# Editing a minibinder against a glutaredoxin domain

The surface this binder covers is a patch of loops and neighbouring helices, where aromatic rings and prolines lie among charged and polar side chains. It belongs to a glutaredoxin domain-containing protein from the fungal suborder Suillineae, and the sequence used may be just one domain of that protein.

Target sequence: MDSKQIQEFVDNSLKDNGLVVFIRTSPSCYFCQQALRFLRQYPELHGKSIDLSETGEQQAIISYLGSLPGSAPTFPRVFANKELIGGYSDLESLGVSGIKAIIQKV

Starting binder sequence: LLEELRRELSPAALEDVFSEAELIMNSAGDDPERFRAWVLRYLRLLVRHGVITRRNARMLYMVFREEYMRRVRRRRAQ

The predicted pose of the binder on its target:
């Protein structure tokens, strides 16, 4: 994929989803599993996980995500209301209430 | 250090941690303070969750710092 195609992939992933988490499963990722557990525990958030291991373009998408401002370069990568909010520690810190507040903003 | 880490951590845990360290090194570029801040934050989070010990974290940091600095020196020599 070229850089435009990567940007479109990420934008389309965020388009209709208030909470999106980019994860990897190969190699395994401890904090990705913690994030998935969080999404399962709070289905009212309607969070979507996207496994970059399945795309075939892992490294390119990871590099693009790592170039975004305010971004720690680790997995998972958490977006709320189309904005990068960080990784698992940020999801944990905000909790259900914090995420709801972000998702409900216009 | 690496051989001791291989005895103490599963191959899956090492692969996980080394993959994240790779991302941090690439994103930090030639900014050693950014590298240090990000890698220590990540390792401390692993310790807090009981994934690795504080001793594991110290050993991992030394391995990652040595590799990061090697890459920085290599880029500056080009």
């Amino acid at each position: 994929m070229d850089s435009k195609q990567i940007q479109e992939f990420v934008d389309n992933s965020l388009k209709d989803n208030g909470l999106v988490v980019f994860i990897r499963t190969s190699p395994s990722c401890y904090f990705c599993q913690q994030a998935l557990r969080f999404l399962r525990q709070y289905p009212e958030l309607h969070g979507k996980s996207i496994d970059l291991s399945e795309t075939g373009e892992q490294q390119a998408i990871i590099s693009y995500l790592g170039s975004l401002p305010g971004s720690a370069p680790t997995f998972p990568r958490v977006f709320a209301n189309k904005e990068l909010i960080g990784g698992y520690s940020d999801l944990e810190s905000l909790g259900v209430s914090g995420i709801k507040a972000i998702i409900q903003k216009v | 250090l690496l051989e001791e880490l291989r005895r103490e951590l599963s191959p899956a845990a090492l692969e996980d941690v080394f993959s994240e360290a790779e991302l941090i090194m690439n994103s930090a570029g030639d900014d050693p303070e950014r590298f240090r801040a990000w890698v220590l934050r990540y390792l401390r989070l692993l310790v807090r969750h009981g994934v690795i010990t504080r001793r594991n974290a110290r050993m991992l940091y030394m391995v990652f710092r040595e590799e990061y600095m090697r890459r920085v020196r290599r880029r500056r020599a080009q």

The binder has 78 residues and meets the target mainly through its second and third helices. Helix 2 lies against the target loops carrying R24, P27, T74 and F75, while helix 3 reaches the target's Y30, F31, P73 and S89.

All structures and binding outcomes here are computer predictions, and none has been measured. Each variant makes one edit to the parent sequence, meaning the best design so far, and an edit is carried forward only if it improves predicted binding.

## 1. H49→F

Binder H49, on helix 3, rests against target Y30 and F31. What would you expect if H49→F were applied to the binder?

Expect much weaker binding, most likely. The variant has no reliable predicted placement on the target. Phenylalanine might seem a natural partner for aromatic rings, but the site may depend on histidine's smaller size or its polar nitrogens.

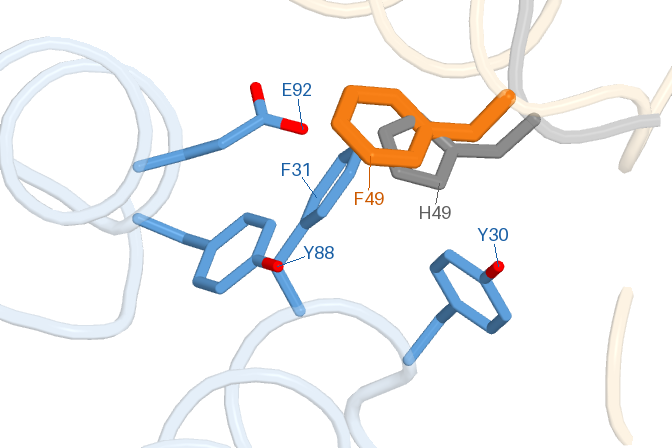
H49→F is shown with the old side chain in gray, the new one in orange, and target Y30, F31, Y88 and E92 in blue. These views use one predicted model apiece and draw its polar contacts as dashes; a bond that most other predictions lack is treated as absent in the text.

## 2. L46→A

Imagine a binder that differs from the parent sequence only by L46→A, shortening a helix 3 leucine that touches target F31. How would its affinity compare?

Its predicted affinity is far lower. Alanine hardly reaches F31. Elsewhere, binder D16 loses its bonds to target R24 and binder E20 its packing against target F75, although binder E15 and S19 gain contacts with target S28 and R24, respectively. The leucine may help seat the whole interface.

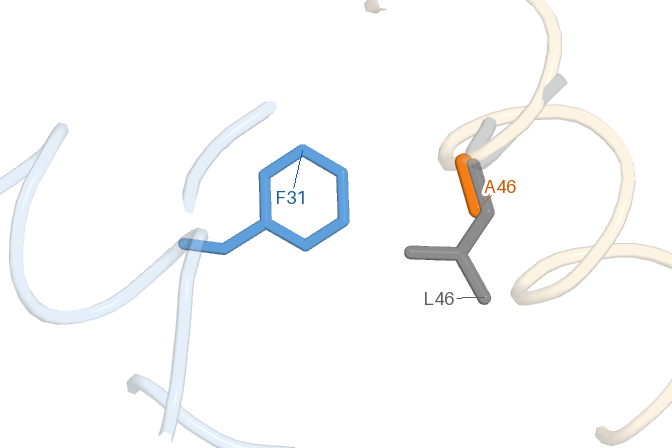
L46→A is shown beside target F31.

## 3. S19→E

Binder S19, on helix 2, only grazes target R24 and P27. Up, down or flat: where does S19→E send binding?

Up, in the prediction. The longer glutamate settles against both R24 and P27, while binder E15 loses its close contact with P27. Added reach probably helps, and a negative charge suits the neighbourhood of an arginine, though no new salt bridge is modelled. E19 joins the parent sequence.

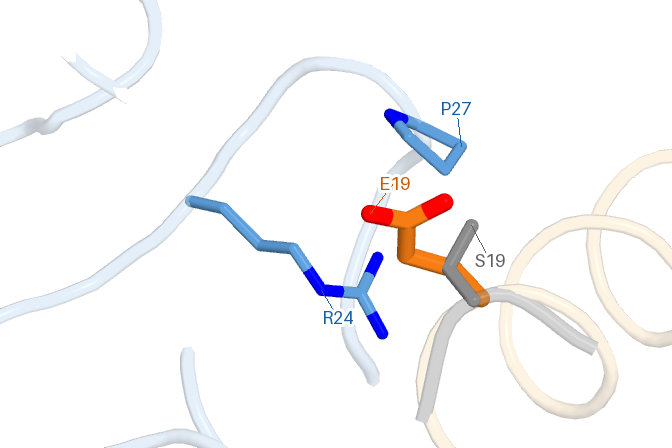
S19→E is shown with target R24 and P27.

## 4. A12→M

Binder A12, on helix 2, makes only faint contact with target S28. What would you expect from A12→M?

Expect weaker binding, probably. Methionine does lie more fully against S28, so the contacts alone do not explain the loss. One possibility is that a small polar loop residue offers little reward for holding a long, flexible, hydrophobic chain in place.

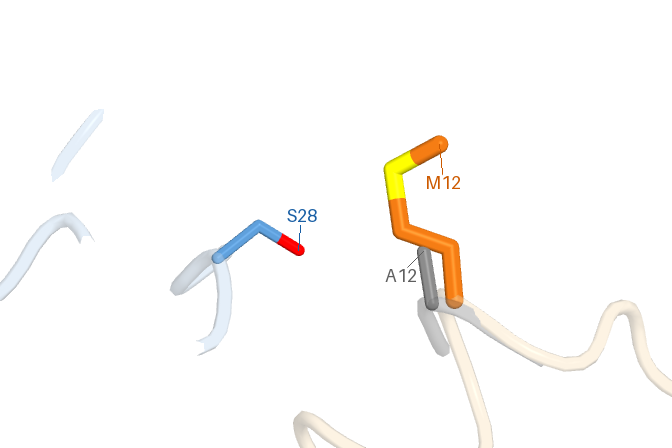
A12→M is shown next to target S28.

## 5. L45→F

Picture the parent sequence with just L45→F, at a helix 3 position that contacts target F31 and S89. How would the affinities compare?

The variant's computed affinity is much lower, and no dependable bound arrangement emerges. The space beside F31 and S89 may be unable to take a broad, rigid ring.

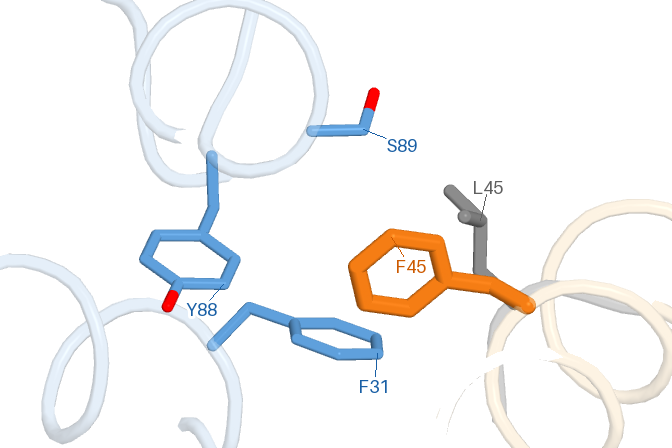
L45→F is shown among target F31, Y88 and S89.

## 6. H49→L

In the current parent sequence, H49 on helix 3 touches target Y30, F31 and Y88. Does H49→L move binding up, down or leave it flat?

Down, and by a large predicted margin, with no trustworthy placement of the binder. Since both leucine and phenylalanine fare badly, hydrophobicity seems insufficient here. Histidine's combination of a compact flat ring and polarity may be what suits these aromatic neighbours.

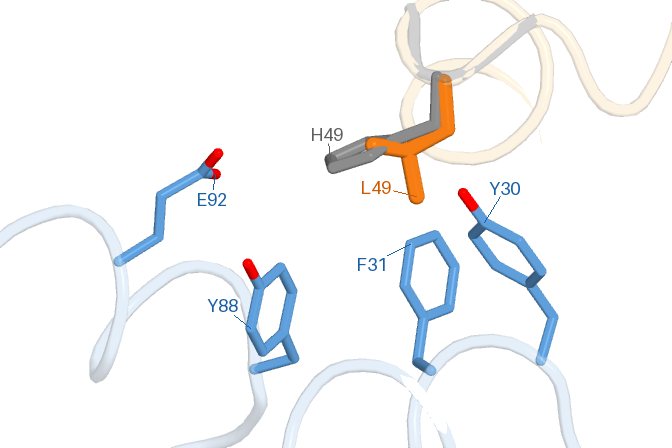
H49→L is laid onto the earlier design's pose, with target Y30, F31, Y88 and E92.

## 7. L46→F

Binder L46 leans from helix 3 onto target F31. What would you expect if L46→F put a ring there?

Expect weaker binding, likely. The phenylalanine contacts target Y30 as well as F31, but binder R41 loses its hydrogen bond to target S89. The larger side chain may nudge helix 3 out of its preferred position, so touching more of the target need not mean fitting it better.

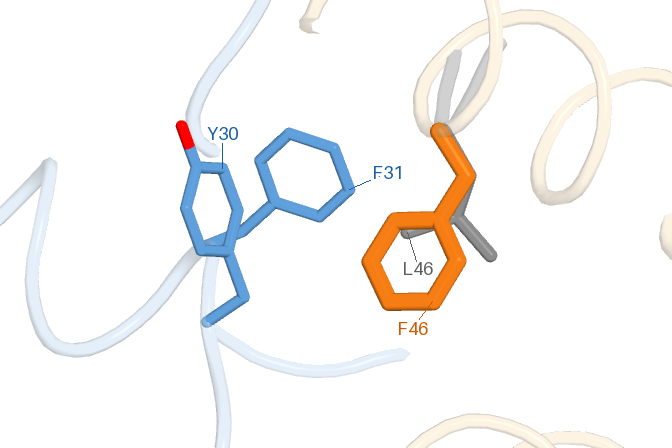
L46→F is shown with target Y30 and F31.

## 8. E20→D

Binder E20, on helix 2, lies against target R24, T74 and F75, forming a salt bridge with R24 and a hydrogen bond to the F75 backbone. Imagine changing only this residue, by E20→D. How would affinity compare?

It is predicted to be far lower, and the binder's position becomes uncertain. Aspartate keeps the charge but is one carbon shorter, which probably prevents it from reaching the arginine and the backbone together.

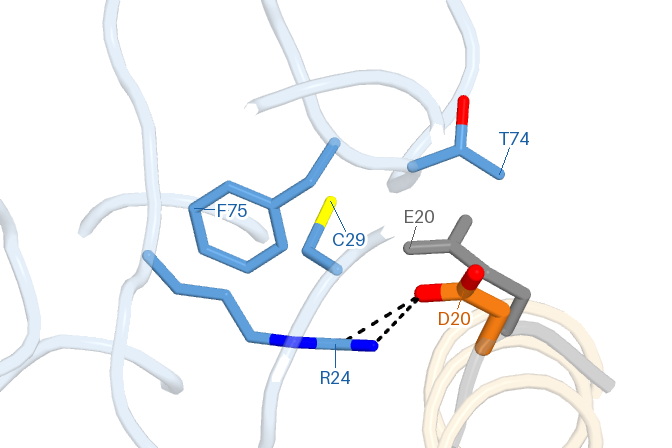
E20→D is shown amid target R24, C29, T74 and F75.

## 9. E20→M

The same helix 2 glutamate, which links target R24 to the F75 backbone, gives way to an uncharged chain in E20→M. Is the effect on binding up, down or flat?

Down, as computed. Methionine still lies against target T74 and F75, but the salt bridge and hydrogen bond are gone. Binder E19 also slips off target R24, while binder E15 regains target P27. The loss is milder than with aspartate, suggesting that length matters here as well as charge.

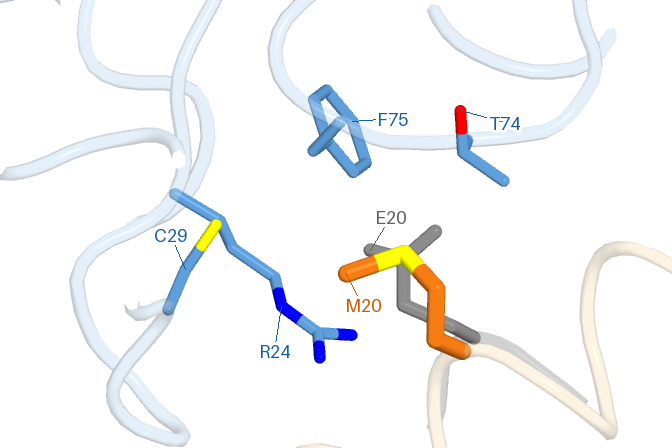
E20→M is shown with target R24, C29, T74 and F75.

## 10. L46→E

What would you expect if L46→E replaced the binder's helix 3 leucine, which sits against target F31, with an acid?

Expect a large drop in binding. The prediction settles on no convincing complex. Covering a carboxylate with a phenyl ring would strip away its water without supplying a polar partner, a cost that leucine presumably avoids.

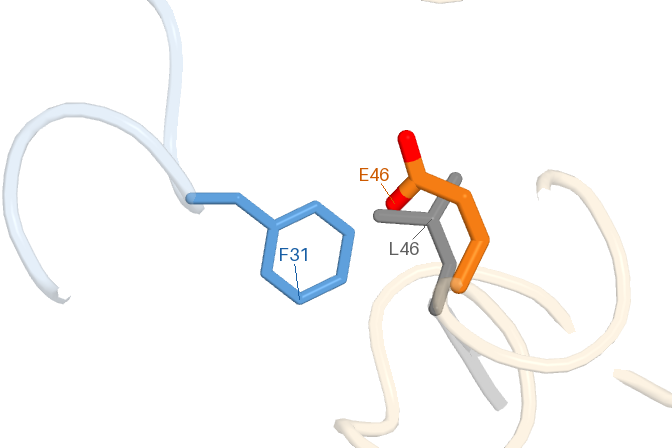
L46→E is shown next to target F31.

## 11. L46→I

Consider a binder differing only by L46→I, which exchanges the helix 3 leucine touching target F31 for its isomer. How would its affinity compare with that of the parent sequence?

Modelled affinity is far lower, with no well-defined docking. Isoleucine is similarly hydrophobic, but it branches closer to the backbone and is somewhat less suited to helices. Taken with the alanine, phenylalanine and glutamate variants, this points to a need for leucine's particular shape.

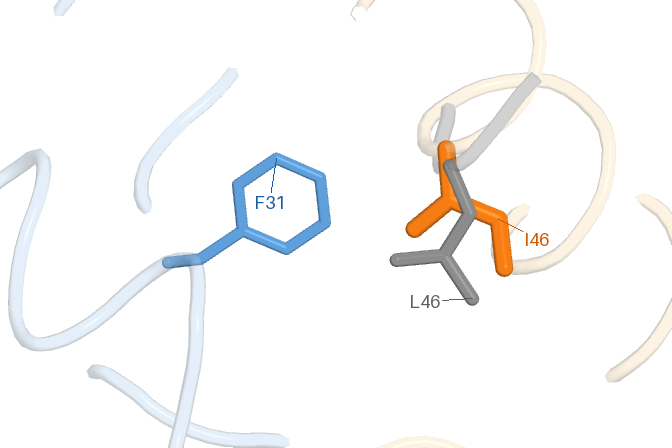
L46→I is shown alongside target F31.

## 12. L23→F

Binder L23, on helix 2, makes hydrophobic contact with target I62 and F75. Up, down or flat: what does L23→F do to binding?

Sharply down, by prediction. The binder cannot be placed with any certainty, so there are no new contacts to interpret. Both side chains are nonpolar, which makes the ring's size or shape the likelier problem.

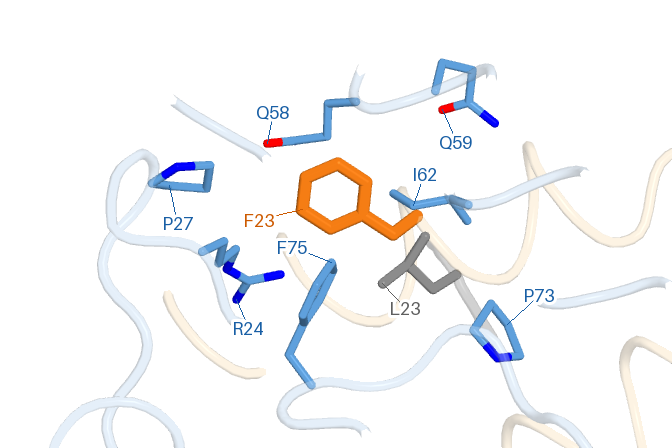
L23→F is shown with nearby target residues, including Q58, I62, P73 and F75.

## 13. E15→F

In the parent sequence, E15 on helix 2 just brushes target P27. What would you expect from E15→F?

Expect much weaker binding, probably. Aromatic rings often stack well on proline, yet this variant yields no credible bound structure. The faint original contact does not explain so large a loss, though added bulk or the removal of a negative charge could contribute.

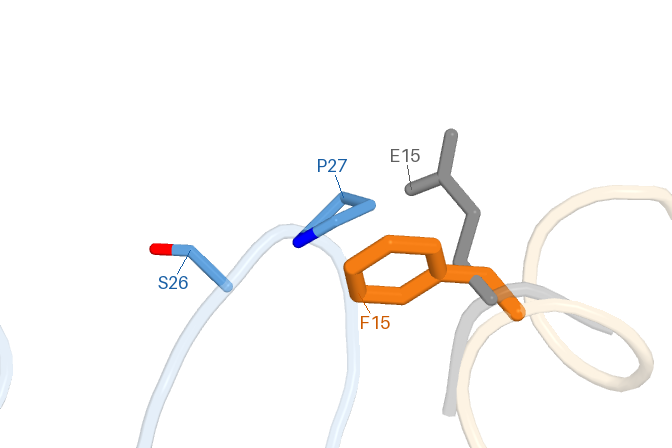
E15→F is shown near target S26 and P27.

## 14. R41→E

Binder R41, on helix 3, forms a hydrogen bond with target S89 and a salt bridge with target D90. Imagine reversing its charge with R41→E. How would affinity compare?

Predicted affinity is roughly unchanged. Glutamate loses both interactions and only skims S89. They may contribute little overall, as is common when water competes for polar groups. With no clear gain, the parent sequence keeps R41.

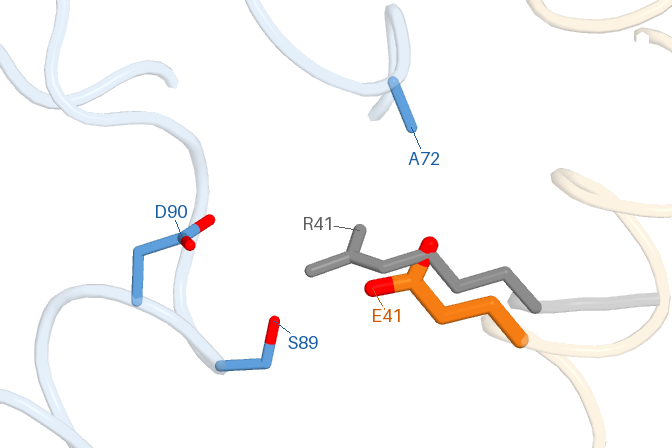
R41→E is shown with target A72, S89 and D90.

## 15. D16→Y

Binder D16, on helix 2, holds target R24 through a salt bridge and a backbone hydrogen bond. It also nestles against target S28 and C29 and hydrogen-bonds to the backbone of target Y30. Does D16→Y send binding up, down or leave it flat?

Far down, in the prediction, and no reliable binding geometry remains. A bulky neutral ring probably cannot fit where the small carboxylate sits or reproduce its polar interactions.

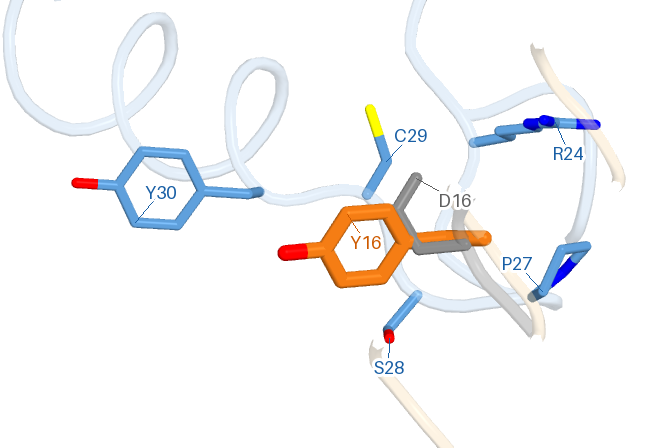
D16→Y is shown among target R24, P27, S28, C29 and Y30.

## 16. W38→Q

Binder W38, on helix 3, lies over target A72 and P73. What would you expect if W38→Q were applied?

Expect stronger binding, probably. Glutamine keeps the contact with P73 and gives up the one with A72. The contacts do not account for the gain, but a smaller, more flexible polar side chain may sit more easily beside this loop. Q38 joins E19 in the parent sequence.

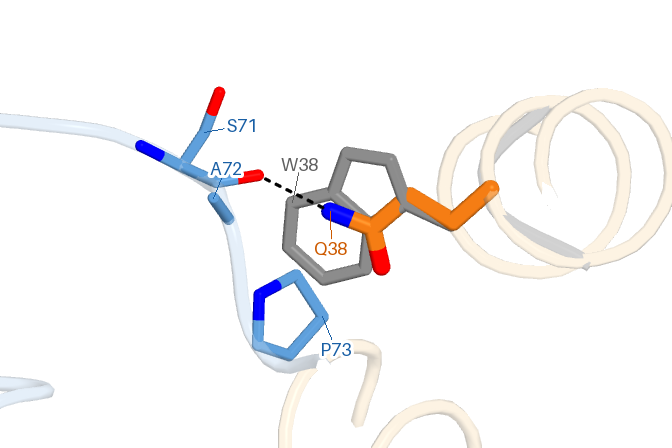
W38→Q is shown beside target S71, A72 and P73.

## 17. L45→D

Imagine the new parent sequence altered only by L45→D, at the helix 3 leucine that touches target F31 and S89. How would its affinity compare?

The predicted affinity is higher. Aspartate stays in contact with F31 and adds a hydrogen bond to S89. Given the earlier result with phenylalanine, the position seems to prefer a compact side chain that can partner the serine. D45 is carried forward.

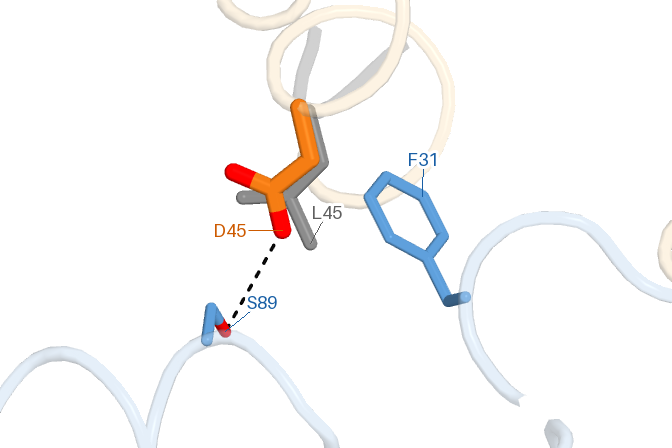
L45→D is shown with target F31 and S89.

## 18. D16→Q

Binder D16 ties helix 2 to target R24 and the stretch from S28 to Y30. Up, down or flat: how does D16→Q affect binding?

Steeply down, as modelled. Glutamine keeps the contacts with S28 and C29 and the hydrogen bond to the Y30 backbone, but loses the salt bridge and backbone hydrogen bond with R24. Binder E19 and E20 also lose their packing against R24, and E20 its packing against target F75. Together with the tyrosine result, this suggests that a short acid here organizes the surrounding interface.

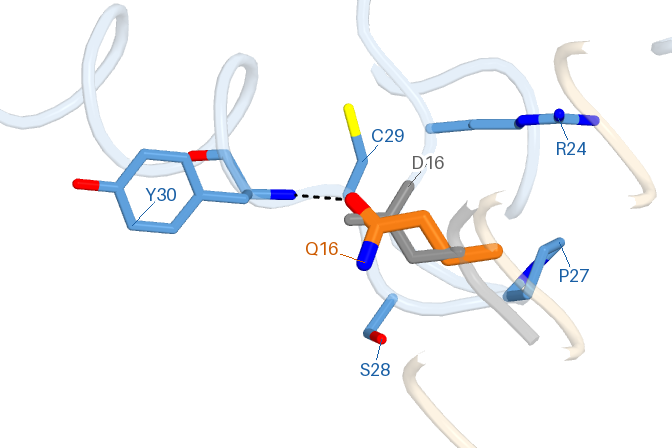
D16→Q is shown with target R24, P27, S28, C29 and Y30.

## The resulting design

The best design overall is variant 17, which carries S19→E, W38→Q and L45→D. It is predicted to bind far better than the starting binder, and its interface is modelled with confidence.

Final binder sequence: LLEELRRELSPAALEDVFEEAELIMNSAGDDPERFRAQVLRYLRDLVRHGVITRRNARMLYMVFREEYMRRVRRRRAQ

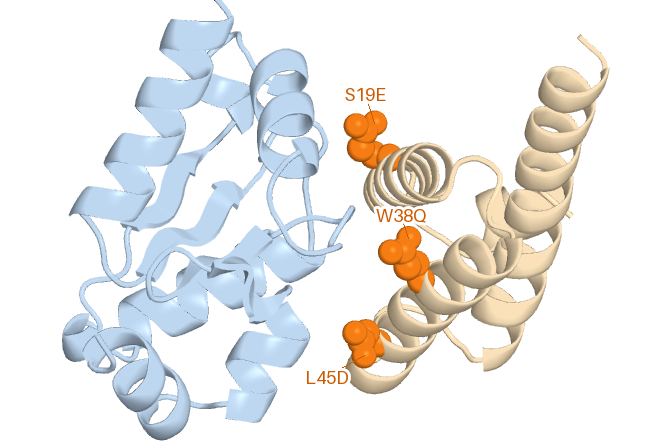
The whole final complex is shown with the target in pale blue, the binder in pale orange, and the side chains that differ from the start as orange spheres.

## What this target wants from a binder

On helix 2, the predictions favor a cluster of acids around target R24, each of a suitable length: aspartate at binder position 16 and glutamate at 19 and 20. D16 and E20 also hydrogen-bond to the target's backbone, which may explain why their geometry is so demanding. Beside them, leucine is preferred to phenylalanine at binder position 23, against target F75.

On helix 3, they favor leucine at 46 against target F31 and histidine at 49 among target Y30, F31 and Y88. Smaller polar residues do better than the original hydrophobic ones at 38, where glutamine meets target P73, and at 45, where aspartate bonds to target S89. Binder position 41 accepts either arginine or glutamate.

The predictions argue against removing the charge at binder position 16 or 20, and against adding hydrophobic or aromatic bulk at 12, 15, 23, 45, 46 or 49. They also warn against assuming that a conservative edit is safe, since E20→D and L46→I both cause large predicted losses.